Side-chain swaps in a nanobody against replication factor A protein 3

The site on replication factor A protein 3 from Lipomycetaceae posed a mixed chemical problem. Along a largely helical stretch, aliphatic and aromatic side chains lay among polar and charged ones, so a binder had to cover greasy surface without burying polar groups unpaired. All structures and effects on binding described here came from computational prediction, and none was measured at the bench.

Target sequence: MNADGICPRVNAQYLKPYTESVVRLIGRVTQVNGDTAILDAAGSVTVHSTRDLVFTEGQIFEITGRVNADLSVKALDGINHGSDGNMDNVNKMVELVQRHKAFYYNI

Starting nanobody (VHH) sequence: QVQLQESGGGLVQPGGSLRLSCAASGSIFIPNLAGWYRQAPGKQRELVAAIKSDGRIKYADSVKGRFTISRDNAKNTVYLQMNSLKPEDTAVYYCTALYLRLLSDYWGQGTQVTVSS

Predicted complex (target, then binder):
């Protein structure tokens, strides 16, 4: 969280600066293994769910979660956006906002 | 296609003032974020000042109290008033504008500011 309570938008390329921070990650589920899923978000991200969050392969999820030291994400909340999203546009938006992170996220 | 043109740079003595301008052409939209970054030789580009479409402003700590960002939406132009200039302010200043509806940011070519005796 930054000073405004806004979670930084990230993908696989922008996780490392946010270890131990809560972030917002949007990605498409490519694999489900129990309470763990792999999301494609300009690269693979391992997401550990709570028992209340059920991942479905092929679906786009928006995850609010804490970035672990190993760059996996522990989900605190999630929204299933269905299968029809445009991940290229999502990843372009992440790149754009991260290019201006000094303004948006005080970092 | 949006184009940004900086002007107002130059050589100035320490303690002096300059006013930079950044005029946008090629869009009727107000950008979500507009502002100024600078880059000195051998250093990373750093934020100087920026203004959001909702009017919120951020300054780098090193320029607070000396620099003022403002905008004129009718002229599609952003200004940076730089007072009490120091040699450490010497850099190329780049104007930028971010348009979320276009999924793009745009950058000017840069204007040199040199603060030297």
């Amino acid at each position: 969280m930054n000073a405004d309570g806004i979670c930084p938008r990230v993908n696989a390329q922008y996780l490392k600066p946010y270890t131990e921070s809560v972030v917002r990650l949007i990605g498409r589920v490519t694999q489900v293994n129990g309470d763990t899923a792999i999301l494609d978000a300009a690269g693979s991200v391992t997401v550990h769910s709570t028992r209340d969050l059920v991942f479905t392969e092929g679906q786009i999820f928006e995850i609010t979660g804490r970035v672990n030291a190993d760059l996996s994400v522990k989900a605190l909340d999630g929204i299933n956006h269905g299968s029809d999203g445009n991940m290229d546009n999502v990843n372009k938006m992440v790149e754009l906002v991260q290019r201006h992170k000094a303004f948006y996220y005080n970092i | 296609q949006v184009q940004l043109q900086e002007s107002g740079g130059g050589l100035v003595q320490p303690g002096g003032s300059l006013r930079l301008s950044c005029a946008a052409s090629g869009s009727i939209f107000i950008p979500n974020l507009a502002g100024w970054y600078r880059q000195a030789p051998g250093k990373q580009r750093e934020l100087v000042a920026a203004i959001k479409s909702d009017g919120r402003i951020k300054y780098a700590d090193s320029v607070k109290g000396r620099f003022t960002i403002s905008r004129d939406n009718a002229k599609n132009t952003v200004y940076l008033q730089m007072n009490s200039l120091k040699p450490e302010d010497t850099a190329v200043y780049y104007c930028t504008a971010l348009y979320l509806r276009l999924l793009s940011d745009y950058w000017g070519q840069g204007t040199q500011v040199t603060v030297s005796s």

Residues were numbered sequentially along each chain, not by an antibody scheme. In the starting model, target His100 was surrounded by binder Leu33, Thr96, Leu98 and Trp107, and formed hydrogen bonds with binder Tyr37 and Asp105. Target Phe103 lay against binder Leu33, Leu47, Ala50, Lys52 and Lys58. Each variant carried swaps in the binder and was compared with the baseline, the best design up to that point.

Relative to the starting baseline, p.Lys52Tyr + p.Asp105Glu was predicted to bind far worse. Lys52 in CDR2 had rested against target Phe103, while Asp105 in CDR3 had touched target Leu96, formed a salt bridge with Arg99 and hydrogen-bonded to His100. The variant could not be placed reliably on the target. Glutamate keeps the charge but reaches farther, which may have spoiled the polar pairing, although the tyrosine could also have been responsible.

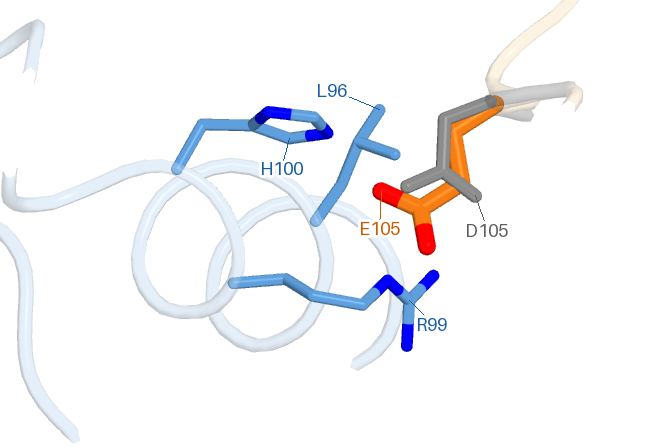
Close-up of p.Asp105Glu laid onto the earlier design's pose near target Leu96, Arg99 and His100, with the old side chain gray, the new one orange and target residues blue. In every panel, a dashed line is a polar contact in that particular model; the discussion ignores those that don't recur across predictions.

The variant p.Thr96Asn + p.Leu103Phe was likely a large setback. These CDR3 positions had contacted target His100 and Asn89, respectively, and no dependable binding mode remained. Asparagine trades threonine's compact, branched shape for a polar amide, and phenylalanine adds bulk, but their effects could not be separated.

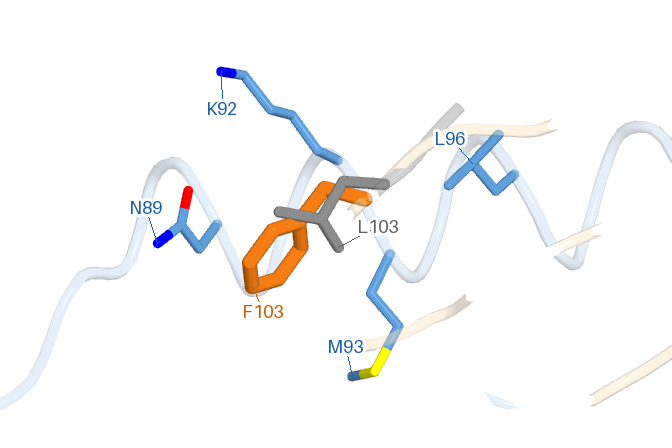
Close-up of p.Leu103Phe with target Asn89, Lys92, Met93 and Leu96.

Introducing p.Asn32Met + p.Asp105Leu was expected to lower binding sharply. Asn32 in CDR1 had made no stable contact, whereas Asp105 had paired with target Arg99 and His100. The modelled arrangement became uncertain. Leucine can form neither a salt bridge nor a side-chain hydrogen bond, making it the more plausible cause.

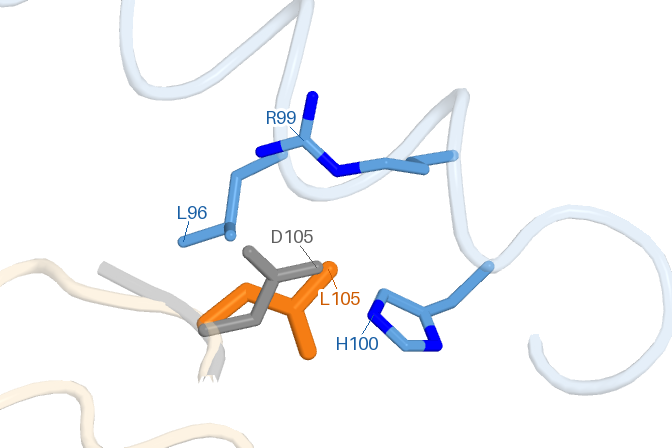
Close-up of p.Asp105Leu laid onto the earlier design's pose near target Leu96, Arg99 and His100.

With p.Leu98Val + p.Leu103Tyr, the nanobody was likely a better binder than the baseline. The smaller valine in CDR3 retained leucine's contacts with target Leu96 and His100. Tyr103 extended from target Asn89 to Lys92 and Met93, and binder Asp105 now also nestled against target His100. A closer fit around the histidine or wider coverage of the helix could have accounted for the gain. Both swaps were carried forward.

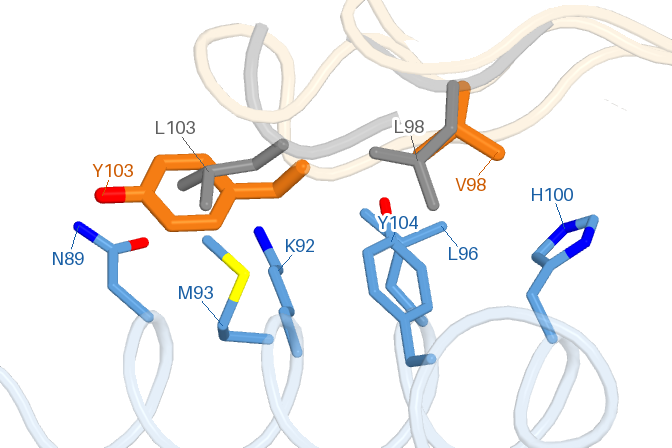
Close-up of p.Leu98Val + p.Leu103Tyr with target Asn89, Lys92, Met93, Leu96, His100 and Tyr104.

Against this new baseline, p.Tyr103Asn + p.Ser104Met was predicted to bind worse. Asn103 still touched target Lys92 and Met93, and exchanged the ring's packing against Asn89 for a hydrogen bond to that residue's backbone. Methionine, like serine before it, only grazed target Leu96, and binder Leu100 lost contact with target Met93. The new hydrogen bond apparently did not repay the loss of nonpolar contact.

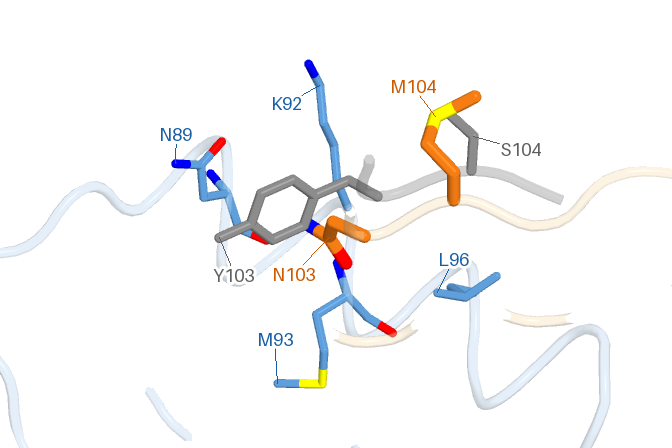
Close-up of p.Tyr103Asn + p.Ser104Met with target Asn89, Lys92, Met93 and Leu96.

The pair p.Leu33Thr + p.Lys52Ile was likely a major step back. In the baseline, Leu33 in CDR1 spanned target His100, Phe103 and Tyr104. Threonine kept Phe103 and hydrogen-bonded to Tyr104 but no longer reached His100. Ile52 lost lysine's contact with target Phe103, although framework Tyr37 gained one. Both replacements are shorter and branch near the backbone, which may have left the target's rings less well covered.

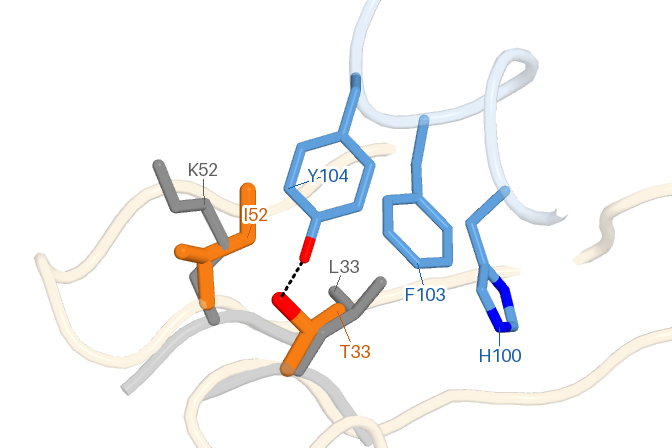
Close-up of p.Leu33Thr + p.Lys52Ile with target His100, Phe103 and Tyr104.

Introducing p.Thr96Met + p.Val98Phe was expected to reduce binding. Met96 still touched target His100, and Phe98 added Tyr104 to valine's contacts with Leu96 and His100. Elsewhere, binder Lys52 shifted from target Phe103 to Tyr104, hydrogen-bonding to its backbone, and binder Arg56 met target Asp4. Binder Leu47 lost target Ala102, and Asp105 lost its packing against His100. This rearrangement suggested that the added bulk had displaced the nanobody from a better fit.

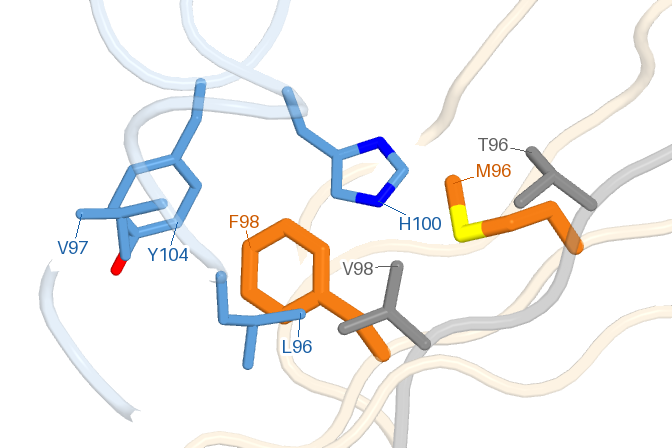
Close-up of p.Thr96Met + p.Val98Phe with target Leu96, Val97, His100 and Tyr104.

Carrying p.Val98Leu + p.Ser104Gly, the nanobody was likely a much poorer binder than the baseline. Val98 had lain against target Leu96 and His100, and Ser104 had only brushed Leu96. The variant yielded no trustworthy complex. Since Leu98 had been compatible with the starting interface, glycine may have loosened CDR3, though that swap was not tested alone.

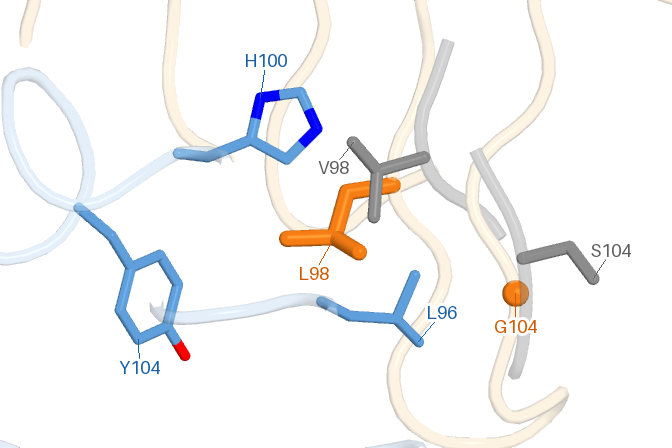
Close-up of p.Val98Leu + p.Ser104Gly with target Leu96, His100 and Tyr104.

Compared with the baseline, p.Tyr103Leu + p.Asp105Glu probably bound far worse in the model. The swaps replaced the ring lying along target Asn89, Lys92 and Met93 and lengthened the acid paired with Arg99 and His100. No reliable placement emerged. Leu103 had been present in the starting design, whereas Glu105 had accompanied the same result before, so the glutamate was the stronger suspect.

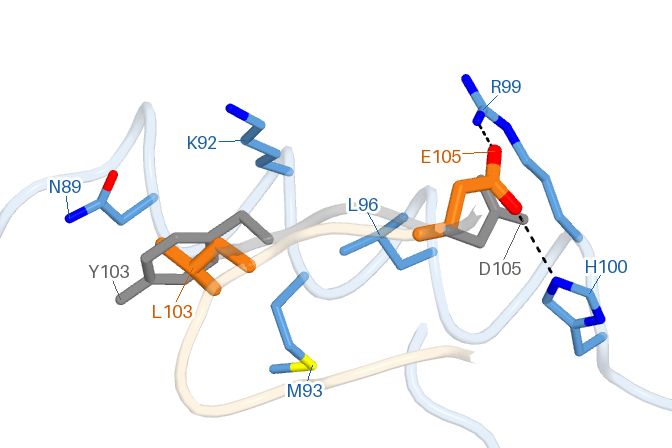
Close-up of p.Tyr103Leu + p.Asp105Glu with target Asn89, Lys92, Met93, Leu96, Arg99 and His100.

The combination p.Leu33Gln + p.Asp105Asn was likely a severe setback. Glutamine put a polar amide where leucine had covered target His100, Phe103 and Tyr104. Asparagine kept aspartate's size but removed the charge facing target Arg99. Either change could have explained why the prediction did not settle on a binding mode.

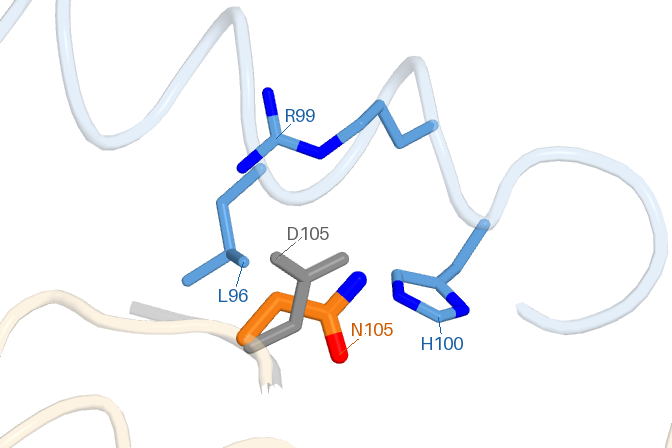
Close-up of p.Asp105Asn laid onto the earlier design's pose near target Leu96, Arg99 and His100.

Introducing p.Tyr103Asn + p.Ser104Tyr was expected to weaken binding greatly. Asn103 kept only target Lys92, giving up Asn89 and Met93. The binder's new Tyr104 skimmed target Leu96 much as serine had. An aromatic ring one position along therefore seemed unable to replace the lost coverage.

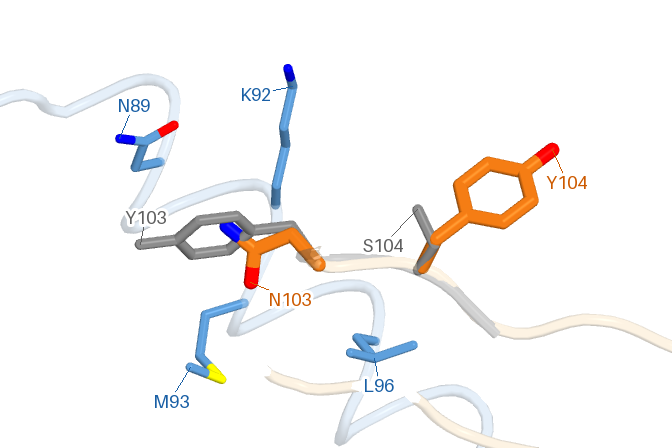
Close-up of p.Tyr103Asn + p.Ser104Tyr with target Asn89, Lys92, Met93 and Leu96.

With p.Thr96Asp + p.Ser104Leu, the design was likely a far poorer binder than the baseline. Thr96 had sat against target His100 and Ser104 at the fringe of Leu96, and the variant's position on the target was unresolved. A carboxylate in the crowded space beside the histidine may have been costly to bury, but the leucine could not be excluded.

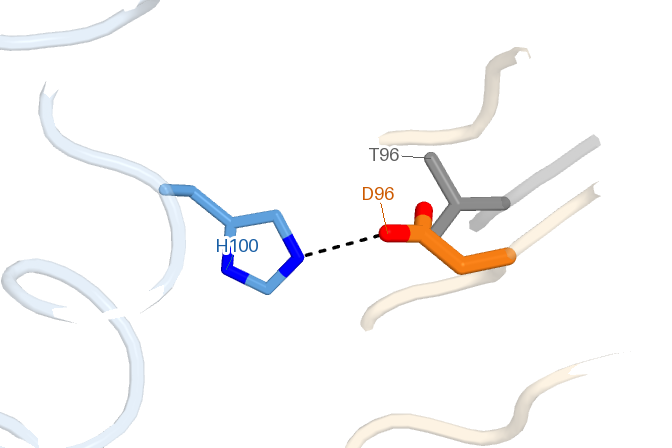
Close-up of p.Thr96Asp with target His100.

Relative to the baseline, p.Arg56Thr + p.Leu100Trp was predicted to bind better. Neither arginine nor threonine at CDR2 position 56 held a stable contact. In CDR3, Leu100 had touched only target Met93, whereas tryptophan spread across Met93, Leu96, Val97 and Tyr104. The broad indole ring suited this hydrophobic patch and was the likelier source of the gain, although it was not isolated. Both swaps entered the baseline.

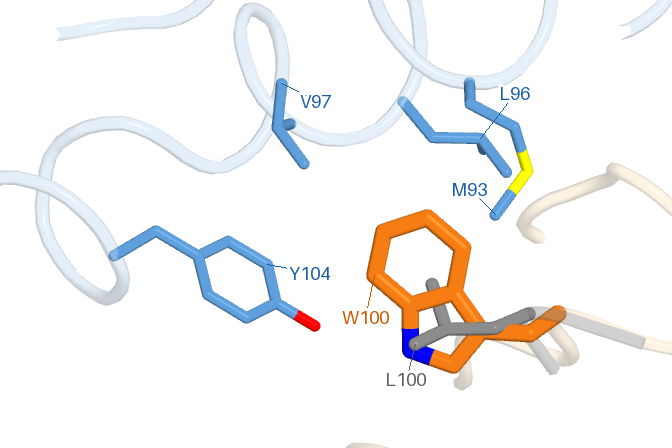
Close-up of p.Leu100Trp with target Met93, Leu96, Val97 and Tyr104.

The variant p.Asn32Asp + p.Tyr103Leu was likely an improvement. Position 32 remained without a lasting contact. Leu103 stayed against target Asn89 and Lys92 but gave up Met93 and a hydrogen bond that tyrosine had made to Asn89 in the latest baseline. Meanwhile, binder Trp100 gained a hydrogen bond to target Tyr104. With tryptophan already covering Met93, the tyrosine may have become dispensable, but the contacts did not fully explain the gain. Both swaps were retained.

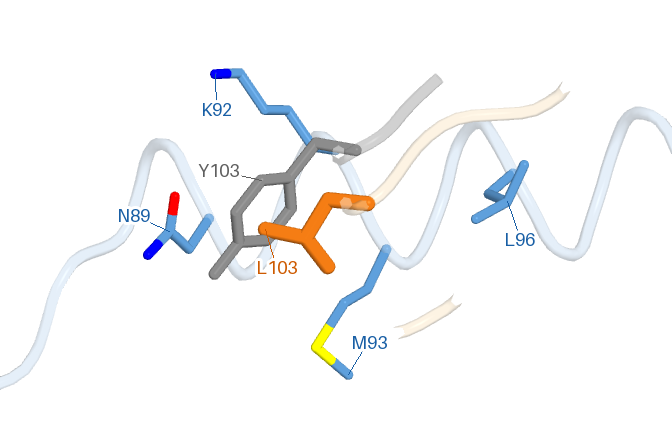
Close-up of p.Tyr103Leu with target Asn89, Lys92, Met93 and Leu96.

Introducing p.Leu33Ile + p.Trp100Leu was expected to lower binding. Isoleucine kept target Phe103 and Tyr104 but lost His100. Leu100 retreated to target Met93, surrendering Leu96, Val97 and Tyr104, including the hydrogen bond. Binder Asp32 formed its own hydrogen bond to target Tyr104, which apparently did not offset the reduced hydrophobic coverage.

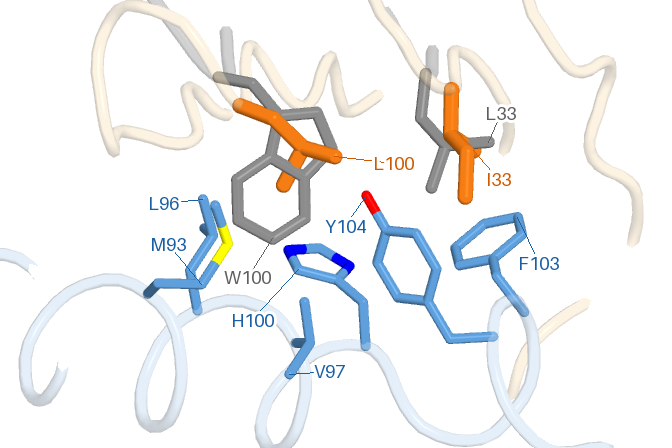
Close-up of p.Leu33Ile + p.Trp100Leu with target Met93, Leu96, Val97, His100, Phe103 and Tyr104.

Bearing p.Leu33Arg + p.Ser104Ala, the nanobody was likely a much weaker binder than the baseline. Arginine placed a long, charged side chain where leucine had fitted among target His100, Phe103 and Tyr104, and alanine removed a hydroxyl at the margin of Leu96. No credible complex was obtained. The arginine was the more obvious mismatch, though an effect of alanine on the loop remained possible.

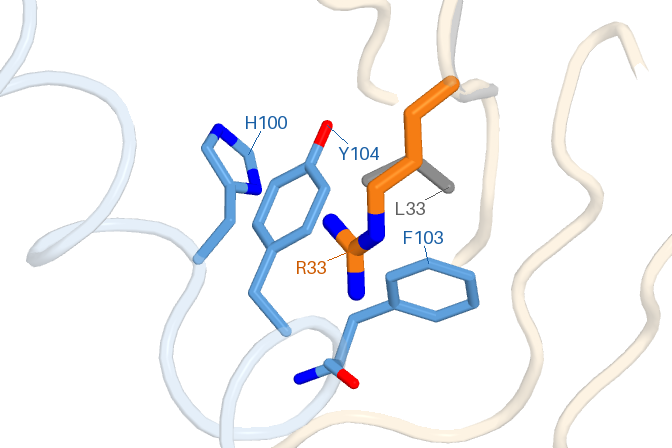
Close-up of p.Leu33Arg laid onto the earlier design's pose near target His100, Phe103 and Tyr104.

The best design overall differed from the start by p.Asn32Asp + p.Arg56Thr + p.Leu98Val + p.Leu100Trp, with position 103 restored to leucine. It was predicted to bind far better than the starting nanobody, and its interface was modelled with confidence.

Final sequence: QVQLQESGGGLVQPGGSLRLSCAASGSIFIPDLAGWYRQAPGKQRELVAAIKSDGTIKYADSVKGRFTISRDNAKNTVYLQMNSLKPEDTAVYYCTAVYWRLLSDYWGQGTQVTVSS

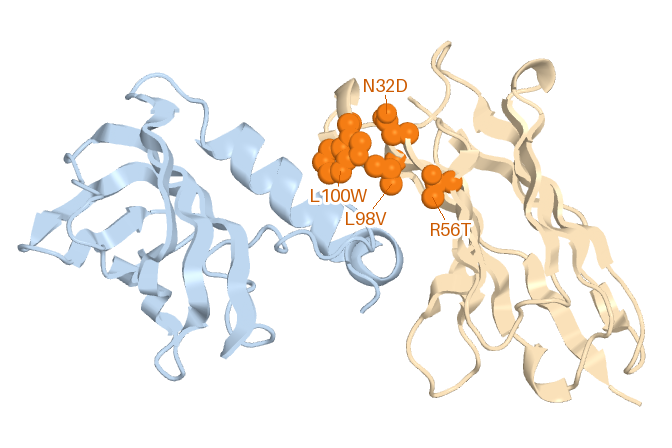
The whole final complex, with the target pale blue, the binder pale orange and side chains that differ from the start shown as orange spheres.

The predictions favored a binder that enclosed target His100 closely. That meant compact side chains at binder positions 96 and 98 (threonine and valine), framework Tyr37 and Trp107, and a short acid at 105 able to pair with both target Arg99 and His100. Leucine at binder position 33 bridged target His100, Phe103 and Tyr104. Binder Leu47, Ala50, Lys52 and Lys58 completed the cover over target Phe103, with Lys58 also hydrogen-bonding to target Asn106. A large aromatic at binder position 100 suited the patch formed by target Met93, Leu96, Val97 and Tyr104, while leucine or tyrosine at 103, depending on context, covered the helix near target Asn89 and Lys92.

The predictions disfavored combined bulk at binder positions 96 and 98, asparagine at 103, and trading broad nonpolar contact for an isolated hydrogen bond. Every variant that replaced binder Leu33, Lys52, Thr96, Ser104 or Asp105 had weaker predicted binding, even though Ser104 hardly met the target. Because swaps always came in pairs, these preferences remained inferences rather than isolated effects.